Substitutions in a minibinder against a cyanobacterial lysozyme inhibitor domain protein

The target is a C-type lysozyme inhibitor domain-containing protein from Cyanophyceae.

Target sequence: MSPLLLVLALMAQASPWWENYDTTESFLCPNRGRVLLERNDSQASLISGGYRSTYFREPSQLPGIRYRNQGRSLILKGDILTLEQLPSRIQCTRTERV

Starting binder sequence: SWLDGLSPEQRRAARRLLEILREEARERGDGAKRRVARIIAAAKRDPEVARRMRDRLRYIRENNDLSPEAIEIIELLEILAQ

This is the structural model for those sequences.
């Protein structure tokens, strides 16, 4: 592992609180309620029920803005945020920002 | 730009860090460069982020057996988080 990647990994163990998120969006998910998405062009956090999970931007030829962490994906296309952990897929609809 | 408003010491640190980031991008793509730029911008925008970043970097240095290259990177980031 390069020295730079090691330092970044050690910094990330604490929390993404030092990340510069520039967009905050709210979505309503069927049977899960409201979730909050904080993101920039490199990273995103999904906040649901007081729990935060973090995803990393994934380059893709497919439409939409895509973030991934292990077997879970966030796919943002227009007003729809898709939470994907195959075979499960949930489509959430953008709500008014708060 | 995140380079705006830097002291002379910070400008020197930024130039060295950009050299390291260019080498990393050449080998592994620009993901690390994007992450570092975001971290520095957040620290410039919010003094609390800068303080927490310095505390985290000190903790890492004090609790790990690091290569000279990793120590240099930590020192550059500490200067930029002032």
């Amino acid at each position: 592992m390069s020295p730079l990647l090691l330092v970044l990994a050690l910094m990330a163990q604490a929390s993404p609180w030092w990340e510069n998120y520039d967009t905050t969006e709210s979505f309503l998910c069927p049977n899960r309620g409201r979730v909050l998405l904080e993101r920039n062009d490199s990273q995103a956090s999904l906040i649901s029920g007081g729990y935060r999970s973090t995803y990393f931007r994934e380059p893709s030829q497919l439409p939409g803005i895509r973030y991934r962490n292990q077997g879970r994906s966030l796919i943002l296309k227009g007003d729809i945020l898709t939470l994907e952990q195959l075979p499960s897929r949930i489509q959430c609809t953008r709500t008014e920002r708060v | 730009s995140w380079l705006d408003g830097l002291s002379p010491e910070q400008r020197r640190a930024a130039r060295r860090l950009l050299e390291i980031l260019r080498e990393e991008a050449r080998e592994r793509g620009d993901g690390a460069k994007r992450r570092v730029a975001r971290i520095i911008a957040a620290a410039k925008r919010d003094p609390e982020v800068a303080r927490r970043m310095r505390d985290r970097l000190r903790y890492i240095r004090e609790n790990n057996d690091l290569s000279p290259e990793a120590i240099e990177i930590i020192e550059l980031l500490e200067i930029l988080a002032q």

All structures and binding outcomes here are computed, and none is measured.

What does Ile39Phe/Glu48Asp/Arg52His do to the starting binder, whose Ile39 in helix 2 packs against target Met11 and Trp18, while Glu48 and Arg52 in helix 3 make no steady contact? Predicted binding is stronger, and this design becomes the incumbent, the best so far. Phe39 keeps the same partners, Asp48 hydrogen-bonds to the target's Thr54 backbone and Asn69, and His52 rests on target Phe56. Binder Val49 and Arg51 also engage, though Arg56 loses a hydrogen bond. The gain probably comes from reaching the target's strands, but no one substitution can be credited.

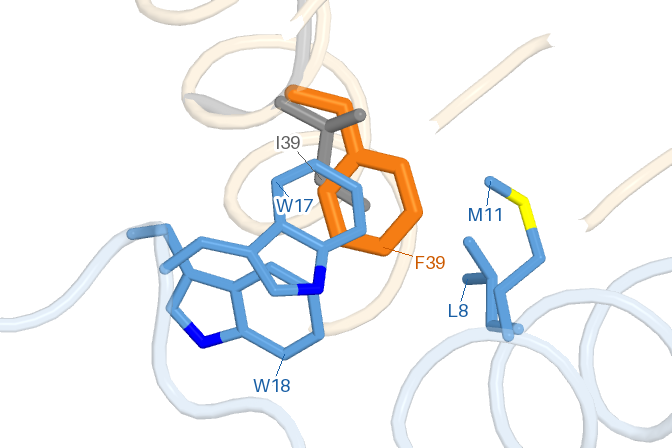
Ile39Phe near target Met11, Trp17 and Trp18, with the old side chain gray, the new one orange and target residues blue. These views use one predicted model apiece and draw its polar contacts as dashes; the description keeps to bonds found in a majority of the models.

How does Arg35Ser fare in helix 2, where the arginine only grazes target Leu8, Ala12 and Trp18? The modelled interaction gets stronger, and the substitution is carried forward. The Ser35 backbone hydrogen-bonds to target Trp17, and binder Arg56 regains its bond to the target's Leu10 backbone. Removing a long, charged chain may let the helix settle against this hydrophobic patch.

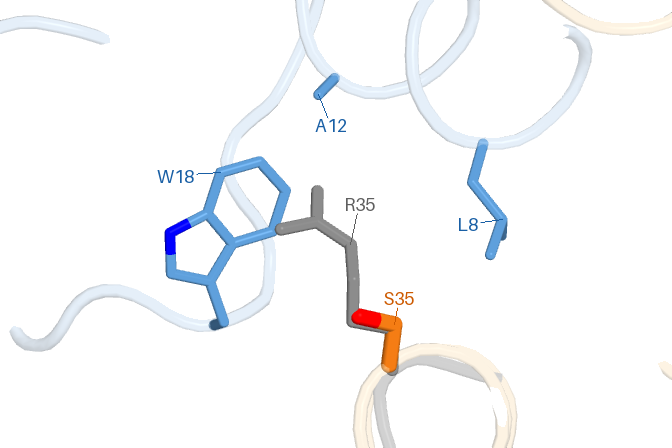
Arg35Ser beside target Leu8, Ala12 and Trp18.

What follows from Ala32Ser/Arg51His, given that Ala32 in helix 2 touches target Leu4 and Arg51 lies against target Gln70? The pair is predicted to destabilize the complex greatly, and no reliable binding mode emerges. A hydroxyl may suit the leucine poorly, or histidine may fall short of the glutamine.

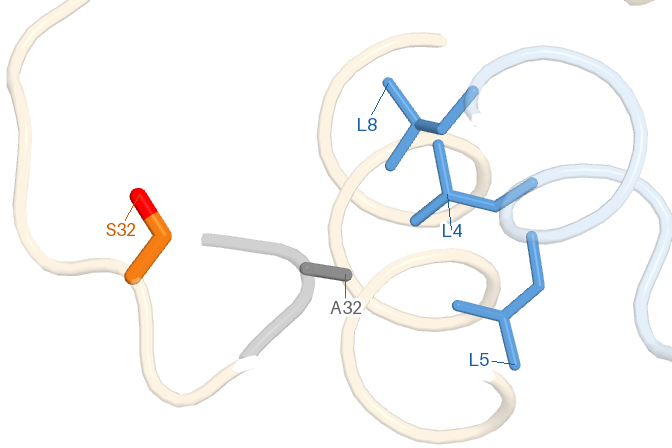
Ala32Ser near target Leu4, Leu5 and Leu8, overlaid on the incumbent's pose.

And Leu21Lys/Phe39Tyr, where Leu21 in helix 1 meets target Leu4 and Phe39 now sits against target Met11 and Trp17? Predicted binding is much weaker, with the binder's placement uncertain. Both substitutions put polar groups into hydrophobic contacts, so either could be responsible.

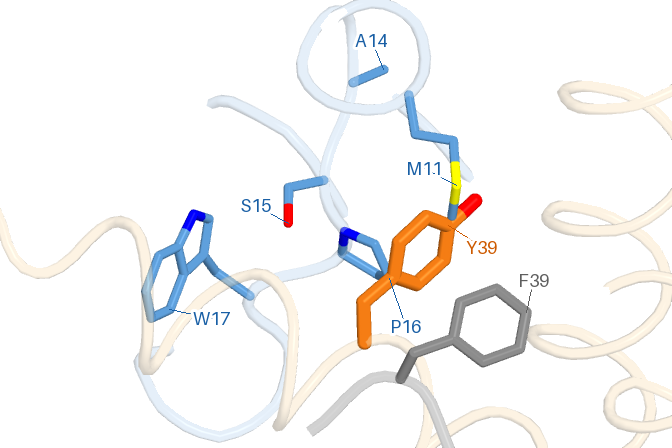
Phe39Tyr near target Met11 and Trp17.

What happens when Phe39Ile/His52Arg restores the starting residues at positions touching target Met11, Trp17 and Phe56? The modelled interaction gets much weaker. Ile39 contacts target Met11 and Trp18, and Arg52 lies against target Trp17 instead of Phe56. New contacts form elsewhere, but binder Asp46 and Asp48 let go of target Thr54. Asp48 thus seems unable to hold the strands without one or both of the rings.

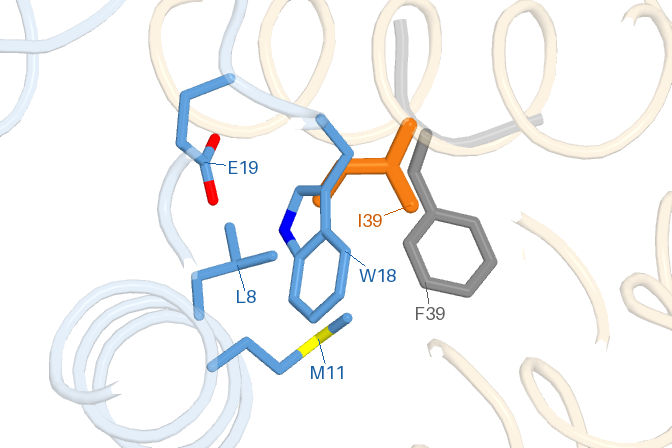
Phe39Ile near target Leu8, Met11 and Trp18, with the old binder overlaid on the new pose.

What is the effect of Asp46Asn, at a binder loop residue that hydrogen-bonds to target Thr54? It is predicted to destabilize the complex. Asn46 keeps that bond and binder Ser35 gains contact with target Leu8, so the contacts do not explain the decline. The lost negative charge may matter, since target Arg52 is nearby.

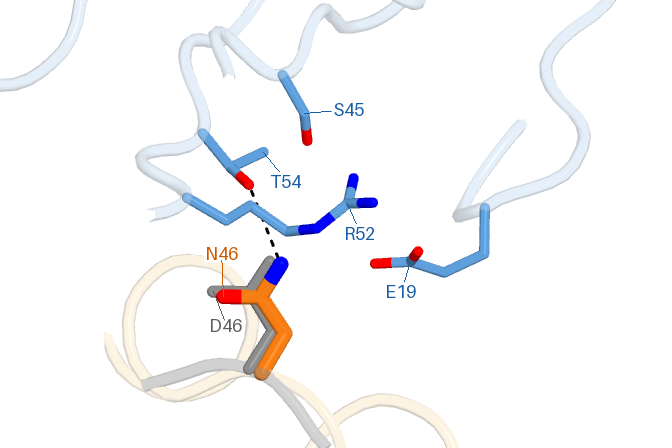
Asp46Asn beside target Arg52 and Thr54.

How does Leu21Asn affect a position that rests on target Leu4? Predicted binding is weaker. Asn21 still touches the leucine, but binder Glu24 and Ala32 lose it, and Val36 loses target Leu8. A shorter, polar side chain probably loosens the packing along the target's helix.

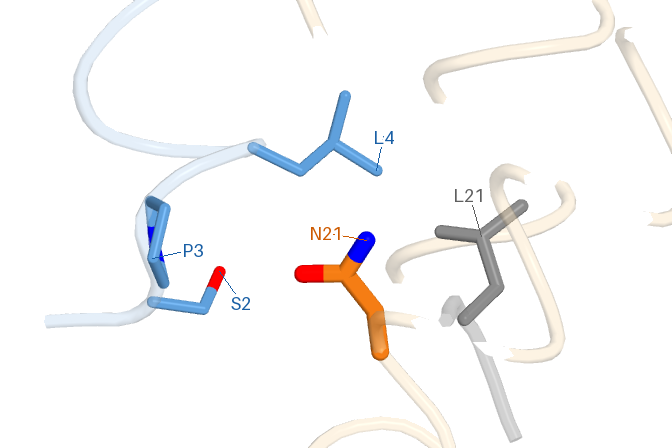
Leu21Asn near target Ser2, Pro3 and Leu4, with the old binder overlaid on the new pose.

What about Glu69Asn/Ala70Met in helix 4, where Glu69 lies against target Pro3 and Ala70 just brushes target Pro3 and Val7? The modelled interaction becomes far weaker. Asn69 has no steady partner, and Met70 reaches target Leu6, while binder Glu24 and Ala32 part from target Leu4, and Val36 from Leu8. The added bulk may displace the target's helix, though the shorter asparagine could contribute.

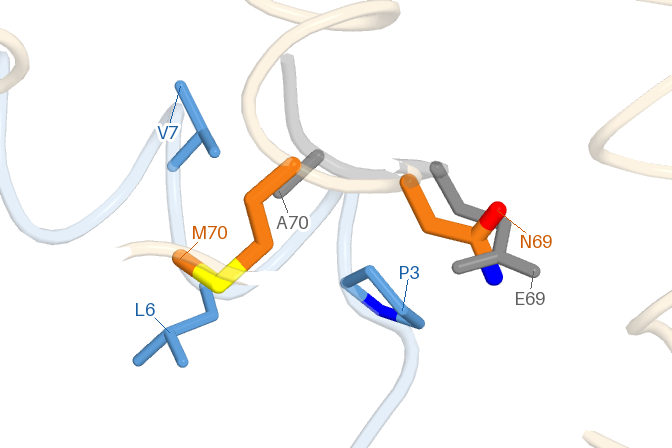
Glu69Asn/Ala70Met near target Pro3, Leu6 and Val7.

What comes of Arg38Ala/Ala42Gln/Asp48Asn, when in helix 2 Arg38 contacts target Trp18 and Ala42 skims target Trp17, and Asp48 hydrogen-bonds to target Thr54 and Asn69? Predicted binding is far weaker, with no dependable arrangement of the chains. Lost packing, crowding at the tryptophan and a neutralized aspartate are all possible causes.

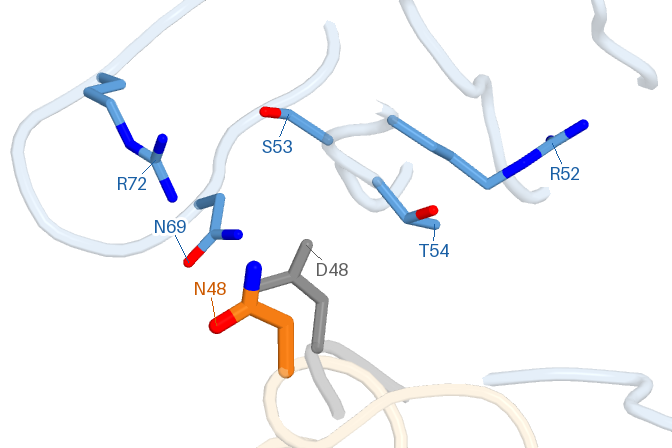
Asp48Asn near target Arg52, Thr54 and Asn69, overlaid on the incumbent's pose.

How does the binder respond to Val36Leu/Asp48Tyr/Arg51Phe, with Val36 in helix 2 on target Leu8, Asp48 bonded to target Thr54 and Asn69, and Arg51 against target Gln70? The set is predicted to destabilize the complex severely, leaving the pose in doubt. Bulky rings probably fit this polar patch badly, and the larger leucine may add strain.

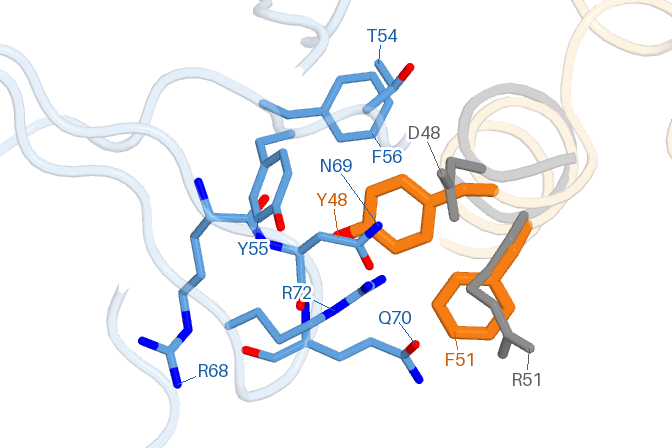
Asp48Tyr/Arg51Phe near target Thr54, Asn69 and Gln70, overlaid on the incumbent's pose.

What does Ala42Leu/Met53Gln/Leu57Met bring, where Ala42 lightly touches target Trp17 and, in helix 3, Met53 meets target Met11 and Trp17 and Leu57 meets Met11? The modelled interaction gets much weaker, and no trustworthy pose results. Glutamine may be too polar for this hydrophobic cluster, but its effect cannot be separated from the others.

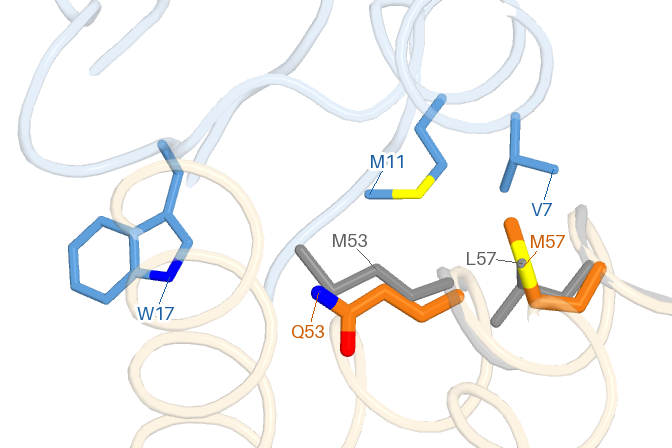
Met53Gln/Leu57Met around target Val7, Met11 and Trp17.

And Ser35Leu/Arg38Glu, where the Ser35 backbone bonds to target Trp17 and Arg38 leans on target Trp18? Predicted binding is much stronger, making this design the incumbent. Leu35 keeps the backbone bond and adds packing against target Leu8 and Trp18. Glu38 stays on that tryptophan, and binder Glu24 picks up target Leu5. Leucine plausibly fills hydrophobic space that serine leaves empty and arginine suits poorly, although the charge reversal at 38 may also help.

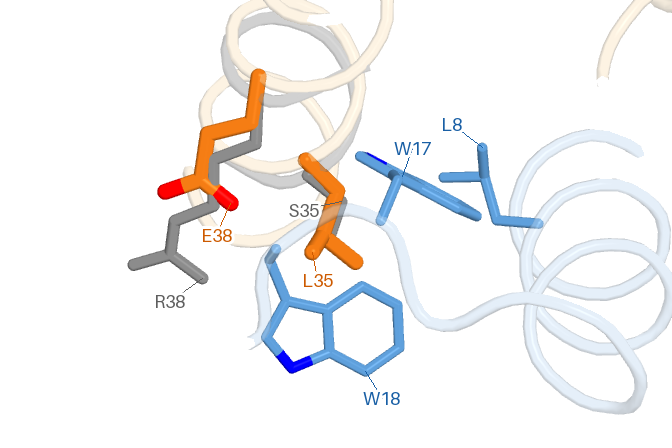
Ser35Leu/Arg38Glu beside target Leu8, Trp17 and Trp18.

What results from Asp46Glu/Arg51Ser, given that Asp46 hydrogen-bonds to target Thr54 and Arg51 now both bonds to and packs against target Gln70? The modelled interaction weakens sharply. Glu46 keeps its bond and adds a salt bridge to target Arg52, but Ser51 touches nothing steadily, and binder Asp48 loses its packing on target Thr54. The new bridge apparently cannot offset the lost reach at 51 or a shift caused by the longer acid.

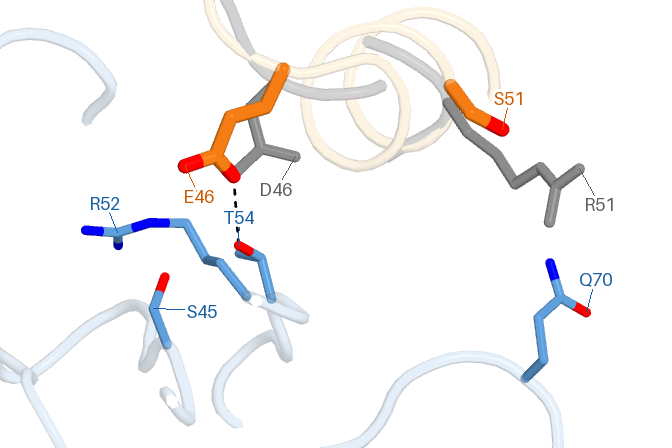
Asp46Glu/Arg51Ser near target Arg52, Thr54 and Gln70.

How does His52Asn/Leu57Met turn out, at positions resting on target Phe56 and Met11 respectively? It is predicted to destabilize the complex greatly, and the binder cannot be placed reliably. Asparagine lacks a ring to lay against the phenylalanine, and flexible methionine may pack less snugly than leucine.

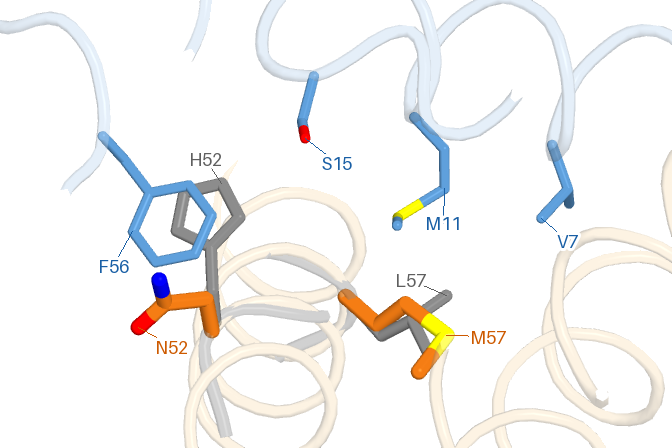
His52Asn/Leu57Met near target Met11 and Phe56, overlaid on the incumbent's pose.

What does Ile73Met do in helix 4, where the isoleucine nestles among target Pro3, Leu4 and Val7? Predicted binding is much weaker. Met73 misses target Val7, and binder Glu24 and Ala32 lose target Leu4, while Arg28 replaces Glu24 on target Leu5. Both side chains are hydrophobic, so isoleucine's branched shape is probably what counts.

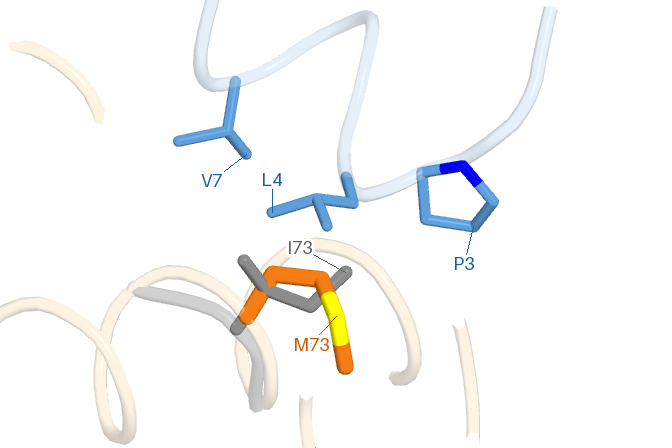
Ile73Met among target Pro3, Leu4 and Val7.

What about His52Arg/Ile60Arg in helix 3, with His52 on target Phe56 and Ile60 on target Leu10 and Met11? The modelled interaction gets far weaker, with no convincing pose. The pair removes the histidine ring and puts a charge into a hydrophobic contact, and either could be costly.

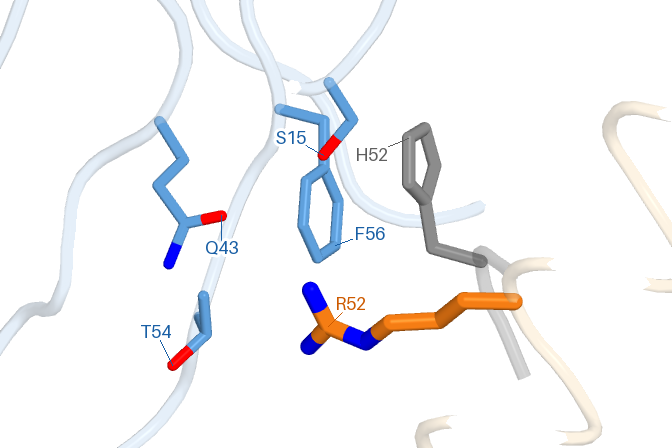
His52Arg near target Thr54 and Phe56, overlaid on the incumbent's pose.

What happens with Arg28Tyr/Arg56Ile/Ala70Trp, where Arg28 in helix 1 grazes target Ser2 and Leu5, Arg56 in helix 3 lies along target Met11 and Ala14, and Ala70 brushes target Pro3 and Val7? Predicted binding is far weaker, and the pose is unresolved. Tryptophan may crowd the target's helix, as methionine at 70 may have done, but neither is tested alone.

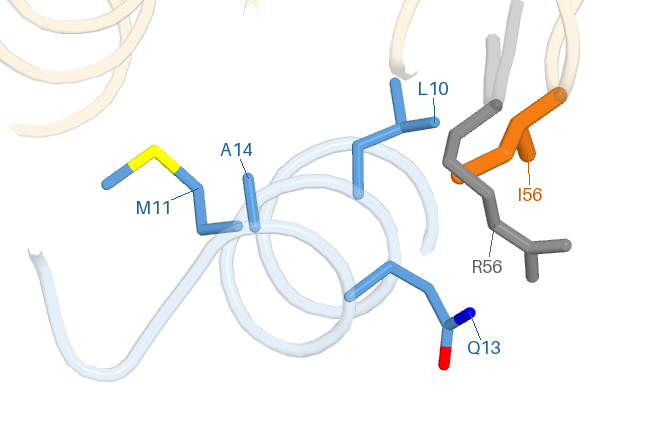
Arg56Ile near target Leu10, Met11 and Ala14.

The best design overall carries Arg35Leu/Arg38Glu/Ile39Phe/Glu48Asp/Arg52His relative to the start. Its predicted binding is much stronger, and its interface is modelled with confidence.

Final binder sequence: SWLDGLSPEQRRAARRLLEILREEARERGDGAKRLVAEFIAAAKRDPDVARHMRDRLRYIRENNDLSPEAIEIIELLEILAQ

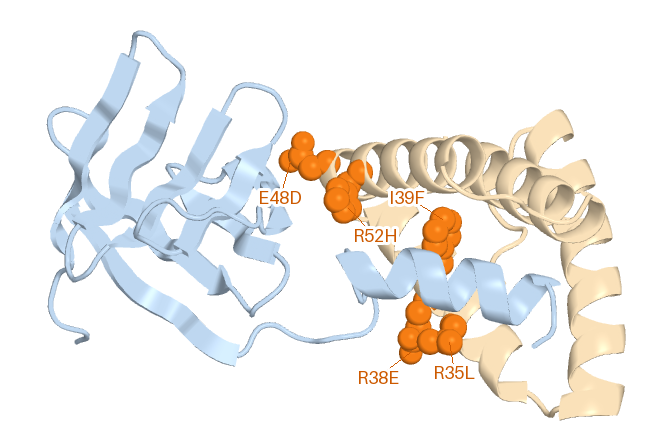
The final complex, with the target pale blue, the binder pale orange and side chains that differ from the start as orange spheres.

What does this target want from a binder? The predictions favor close hydrophobic packing around its helix: binder Leu21 and Ala32 on target Leu4, Leu35 and Val36 on Leu8, Met53, Leu57 and Ile60 on Met11, and branched Ile73 and Ile74 on Val7. Binder Leu35, Glu38 and Phe39 cover the target's Trp17 and Trp18. On the strand side, they favor aspartates at binder positions 46 and 48 for target Thr54, a long polar Arg51 for target Gln70, and Val49 and the His52 ring for target Phe56.

The predictions disfavor a polar residue at binder position 21, asparagine at 46 and methionine at 73. Less certainly, because these changes come only in combinations, they argue against bulk at 42 and 70, rings at 48 and 51, polar groups in the other hydrophobic contacts, and replacing Phe39 or His52.